# Tuning a helical minibinder against a Bacillales phosphatase

The starting design was a 67-residue minibinder that laid its first helix across a serine/threonine protein phosphatase from Bacillales, with support from its second helix. All structures and changes in binding described here were computed, not measured.

Target sequence: MSKRTFVISDIHGCHDEFNKLLKECGYNSKTDHLILLGDYVDRGFKSKEVVSQVMKLVYEDDAIALRGNHDQMFLDIFSDEPDDYLFLHNGGISTIESYCGLNWFEGYQGFDYMRYLQAKEFILKHYTNHIQFLRSLRCHYEDDNHIYVHAGLHPMYENWKEQPAEHFIWIRDIFLNNKTSVDKMVVFGHTPTVNLHNSAEVWFSEEKIGIDGGCVFGYKLNCLEIIEGSYNTHSVDSRLKRDD

Starting binder: MSEKEKGKFEVIILMAFVDRFERYGESKEDLERVYKVWKFAKKKGWLKYLTSEEHKLVKKALKKREE

Along helix 1, binder F9 and I12 rested against target Y85 and L88, binder E10 and I13 met target F111, and binder F17 covered target I93. Farther along, binder R20 and Y24 both leaned on target F45. Salt bridges joined binder R20 and R33 to target E97, binder K36 to target E106, and binder E26 to target K241.

## Step 1: R20->F

Binder R20, in helix 1, lay against target F45, hydrogen-bonded to S94 and paired with E97. With phenylalanine there, predicted affinity was lower. The variant could not be placed reliably on the target. A ring cannot supply arginine's polar interactions, which may explain the loss.

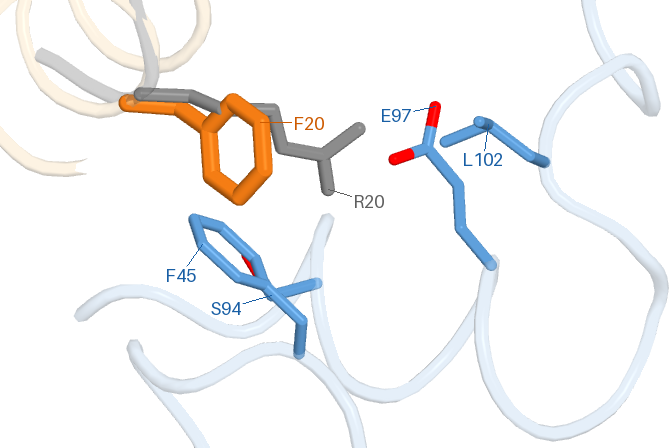
R20->F overlaid on the earlier pose, with the old side chain gray, the new one orange, and target F45, S94, E97 and L102 blue. Only one of the repeated predictions is pictured each time, with dashes for its possible hydrogen bonds; a bond that most other predictions lack is treated as absent in the text.

## Step 2: R20->W/E22->Y

Tryptophan replaced the same arginine, while binder E22, which had no consistent partner, became tyrosine. This pair was predicted to bind worse than the start, which remained the working design. Again no dependable pose emerged. Losing R20 was the likeliest cause, given step 1, although the tyrosine may have contributed.

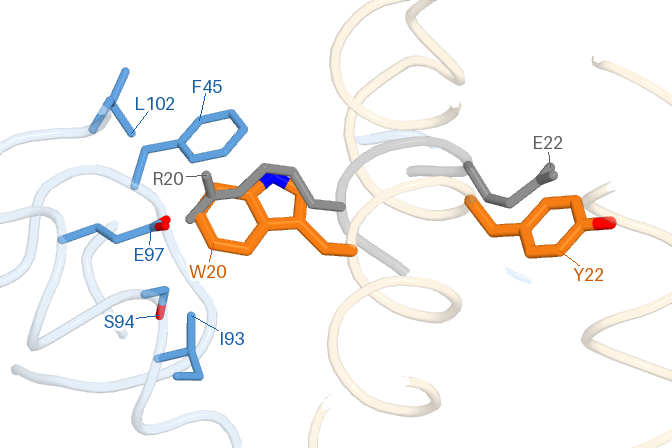
R20->W/E22->Y with target F45, I93, S94, E97 and L102.

## Step 3: F9->Y

Binder F9 sat early in helix 1 against target D84, Y85 and L88, and the mutation added only a hydroxyl. The result was a predicted gain, and this became the working design. Y9 kept those neighbours and also reached target Y113, while binder M1 settled against target F111. Tyrosine probably suited a site that offered both hydrophobic surface and polar groups.

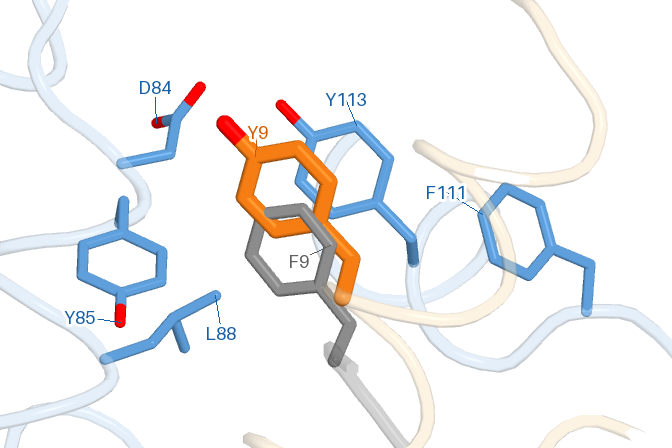
F9->Y among target D84, Y85, L88, F111 and Y113.

## Step 4: F17->L/Y24->W

Binder F17 touched target I93 and F105. Binder Y24, in the loop after helix 1, lay on target F45 and L240 and hydrogen-bonded to the R43 backbone. Changing both left predicted affinity about the same, and neither mutation was kept.

The binder shifted, with L17 making no lasting contact and W24 lying against target F45, R239 and L240 without the hydrogen bond. The mutations may each have been neutral, or their effects may have cancelled.

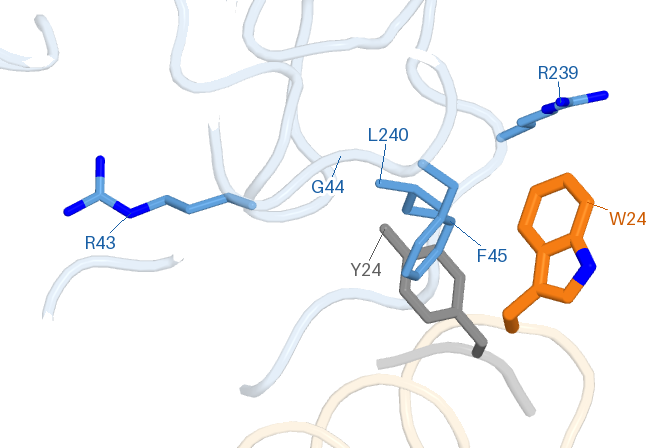
Y24->W beside target R43, F45, R239 and L240.

## Step 5: A16->I

The methyl group of binder A16, midway along helix 1, rested on target I93. Isoleucine made a far poorer predicted binder and was dropped. No trustworthy complex was obtained. The helix probably passed too close to the target here to accommodate a larger, branched side chain.

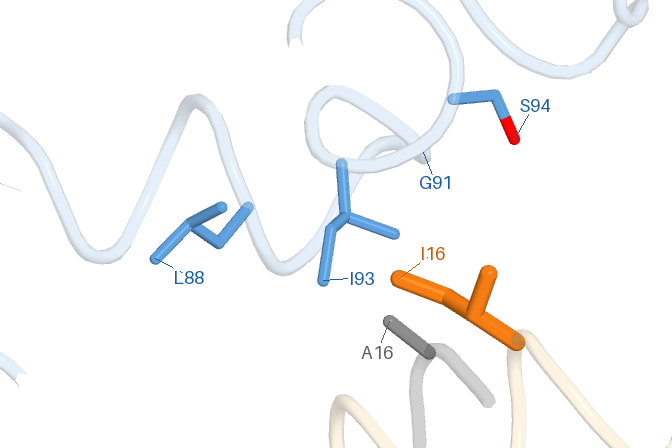
A16->I near target L88, G91, I93 and S94.

## Step 6: K6->V

Near the beginning of helix 1, binder K6 leaned on target F111. Valine lowered predicted affinity, so lysine stayed. V6 had no stable contact, and binder M1 and I13 lost touch with target F111 and D112, respectively. Lysine's long aliphatic stem can lie against a ring, and valine was presumably too short to do so.

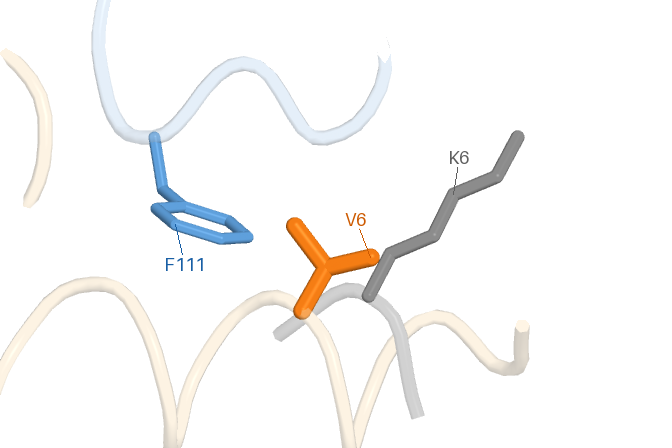
K6->V next to target F111.

## Step 7: I12->W/A16->W

Tryptophans replaced binder I12, which touched target Y85 and L88, and binder A16, a helical turn away on target I93. The predicted loss was large, and both were discarded. The variant found no convincing position on the target. Crowding at position 16 would agree with step 5, but the effect of W12 could not be separated.

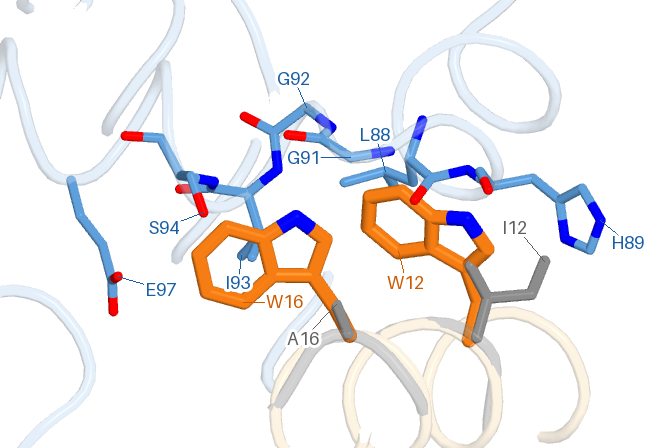
I12->W/A16->W superimposed on the earlier pose, near target L88, H89, G91, G92 and I93.

## Step 8: Y9->S/F17->K

Serine took the place of binder Y9, which contacted target D84, Y85, L88 and Y113, and lysine replaced binder F17 over target I93 and F105. Together they were predicted to bind worse, leaving the working design unchanged. The pose was too uncertain to read contacts from. Removing the ring at position 9 was a plausible cause, though this step alone could not assign blame.

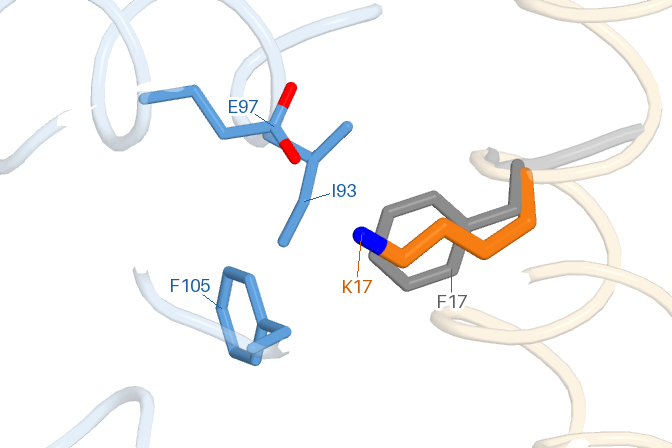
F17->K laid onto the earlier pose, with target I93, E97 and F105.

## Step 9: Y9->F/E26->Y

Binder Y9 reverted to phenylalanine at its site beside target Y85 and L88, and binder E26, a loop residue paired with target K241, became tyrosine. Predicted affinity fell, and the pair was set aside.

F9 now touched target L88, D112, Y113 and Y116, while Y26 found no regular partner. Binder F40 and W46 also came away from target F111. Losing either the hydroxyl or the salt bridge could have mattered.

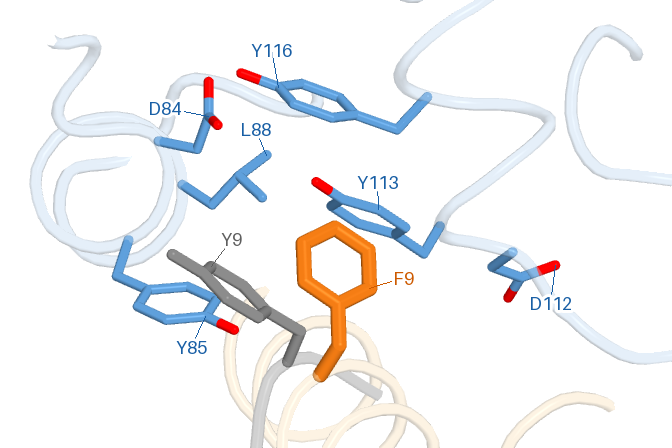
Y9->F with target D84, Y85, L88, D112, Y113 and Y116.

## Step 10: Y9->V/Y24->F

Here valine replaced the ring of binder Y9 at that same site, and binder Y24, which hydrogen-bonded to the target R43 backbone, became phenylalanine. The variant was a poorer predicted binder and went no further. V9 reached only target Y85 and F111, whereas F24 stayed on target F45 and L240 without the hydrogen bond. Reduced packing at position 9 seemed a likely contributor, but neither mutation was tested alone.

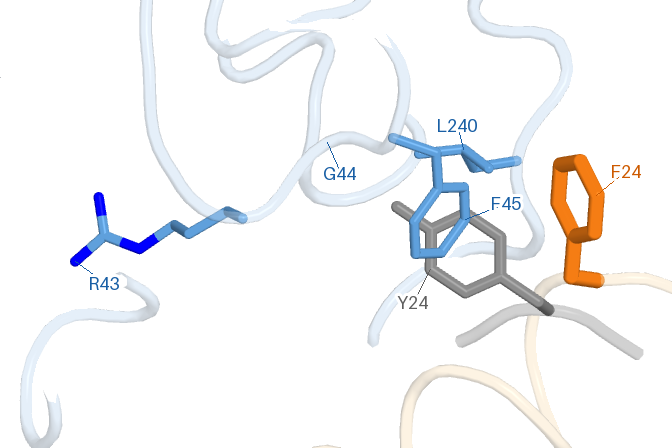
Y24->F beside target R43, G44, F45 and L240.

## Step 11: F17->R

Binder F17, still against target I93 and F105, was changed to arginine. Predicted affinity was far higher, and R17 joined Y9 in the working design.

The arginine formed a salt bridge with target E97, and the binder moved. Its E10 met target G110 and hydrogen-bonded to the F111 backbone, and its I12 reached target H89. Meanwhile binder M1 and K6 left target F111, and binder Y9 left target Y113. Although position 17 had looked like a hydrophobic site, the nearby carboxylate apparently made a long, positive side chain the better match.

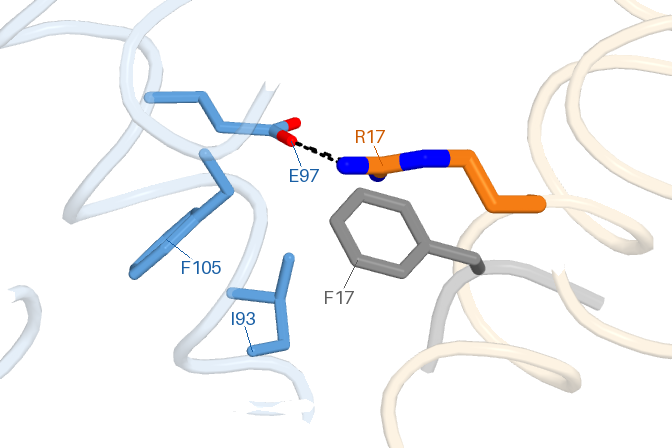
F17->R with target I93, E97 and F105.

## Step 12: Y9->F

In the shifted pose, binder Y9 lay against target Y85, L88 and F111 and hydrogen-bonded to the Y85 backbone. Removing just its hydroxyl brought a predicted loss, so tyrosine was retained. F9 kept the packing but lacked the hydrogen bond, and a salt bridge between binder E22 and target K241 also disappeared. The hydroxyl thus appeared useful in both poses, here probably by fastening the ring to the target backbone.

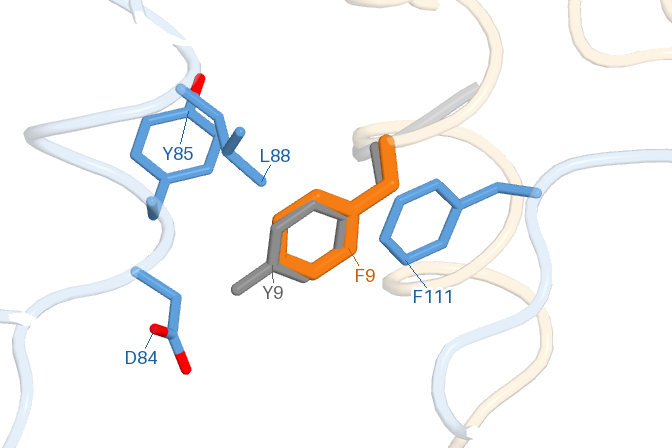
Y9->F among target D84, Y85, L88 and F111.

## Step 13: E22->R/Y24->A

This step reversed the charge of binder E22, paired with target K241 near the end of helix 1, and trimmed binder Y24, which by now touched only target F45. The combination was predicted to bind better, and both mutations were carried forward.

R22 formed a salt bridge with target D243, and A24 still reached target F45. The acidic end of the target chain may have favored arginine, and the ring at position 24 seemed dispensable, but the gain could not be credited to either alone.

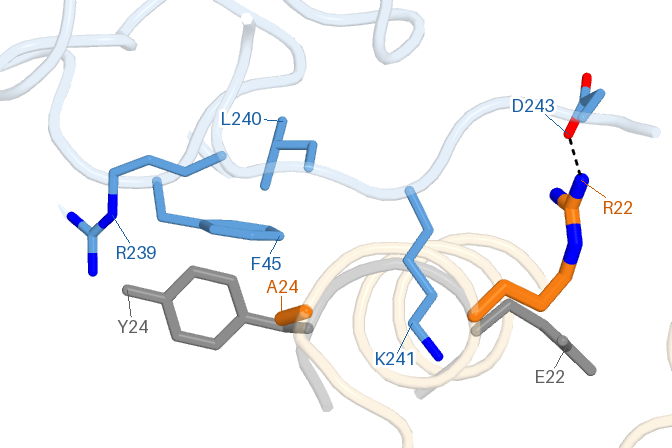
E22->R/Y24->A with target F45, R239, L240, K241 and D243.

## Step 14: F40->Y

On helix 2, binder F40 rested against the target loop at Q109 and G110. Tyrosine left predicted binding essentially unchanged and was not adopted. Y40 preserved the packing and added a hydrogen bond to the target Q109 backbone, but binder I13 lost target F105, and binder K60 lost its salt bridge to target D244. Those losses may have offset the bond, or it may merely have replaced one to water.

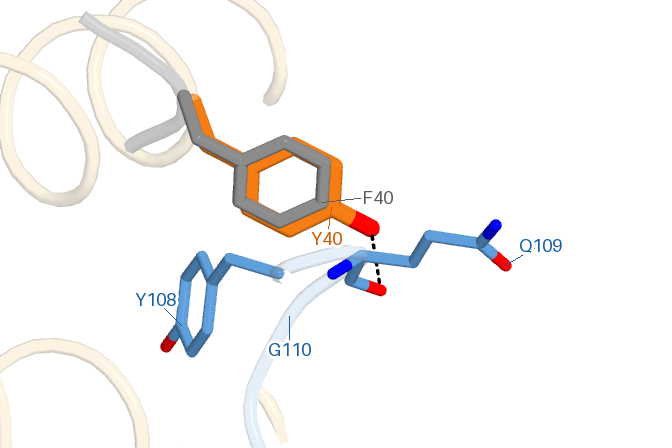
F40->Y against target Y108, Q109 and G110.

## Step 15: R17->K

Lysine was substituted for binder R17, the partner of target E97. Predicted affinity was about level, and the working design kept arginine. K17 maintained the salt bridge and hydrogen-bonded to the target L102 backbone, suggesting that positive charge and reach mattered more than the particular end group. It also pointed toward serine as the problem in step 8, although the surrounding design had since changed.

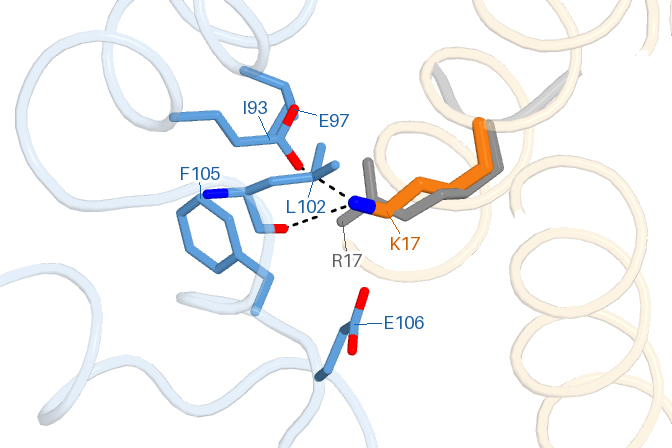
R17->K near target I93, E97, L102, F105 and E106.

## Step 16: K8->I/E26->I

Isoleucines replaced binder K8 in helix 1, which only grazed target Y85, and binder E26, by then in marginal contact with target K241. The variant was predicted to bind far worse and was rejected. I8 settled against target Y85, I26 had no persistent partner, and binder K60 parted from target D244. These modest changes did not explain so large a loss. Placing hydrophobic groups at probably exposed positions may have carried its own cost.

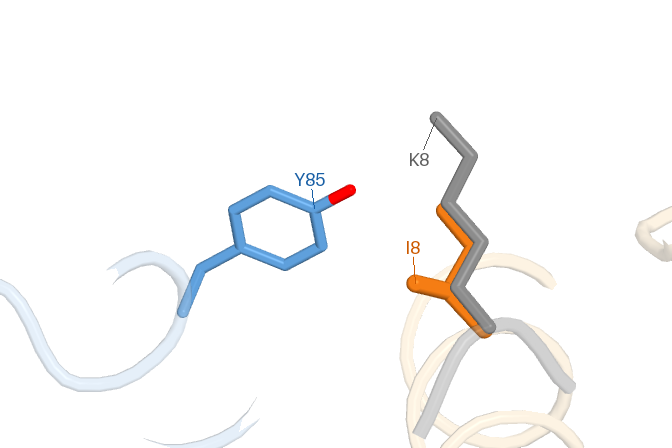
K8->I beside target Y85.

## The final design and what the target wants

The best design carried F9->Y/F17->R/E22->R/Y24->A and was a far better predicted binder than the start, with a confidently modelled interface.

Final binder: MSEKEKGKYEVIILMARVDRFRRAGESKEDLERVYKVWKFAKKKGWLKYLTSEEHKLVKKALKKREE

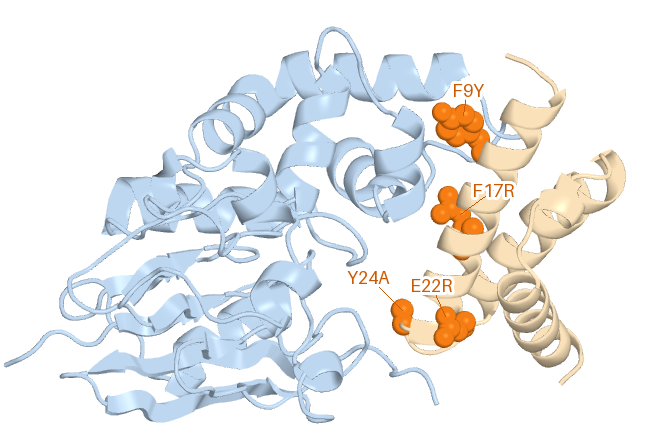
The whole final complex, with the target pale blue, the binder pale orange and the side chains changed from the start as orange spheres.

The predictions favored a first helix with a closely fitting hydrophobic face. Binder Y9, I12, I13 and A16 together covered target Y85, L88, H89, I93, F105 and F111. Position 9 did best as tyrosine and position 16 as alanine. Binder E10 and F40 held the target loop from Q109 to F111.

Beside that face, the predictions favored positive side chains near target acids. The clearest case was arginine or lysine at binder position 17, facing target E97. Binder R22 and R23 paired with target D243, binder R33 with target E106, and binder K60 with target D244, though none was tested singly. Binder position 20, which ended up against target F45 and L102, was best left as arginine, while alanine sufficed at position 24 alongside R22.

The changes to avoid, on these predictions, were bulk at binder position 16, aromatic rings at 20, removal of the tyrosine at 9, valine at 6, and isoleucines together in place of the charges at 8 and 26.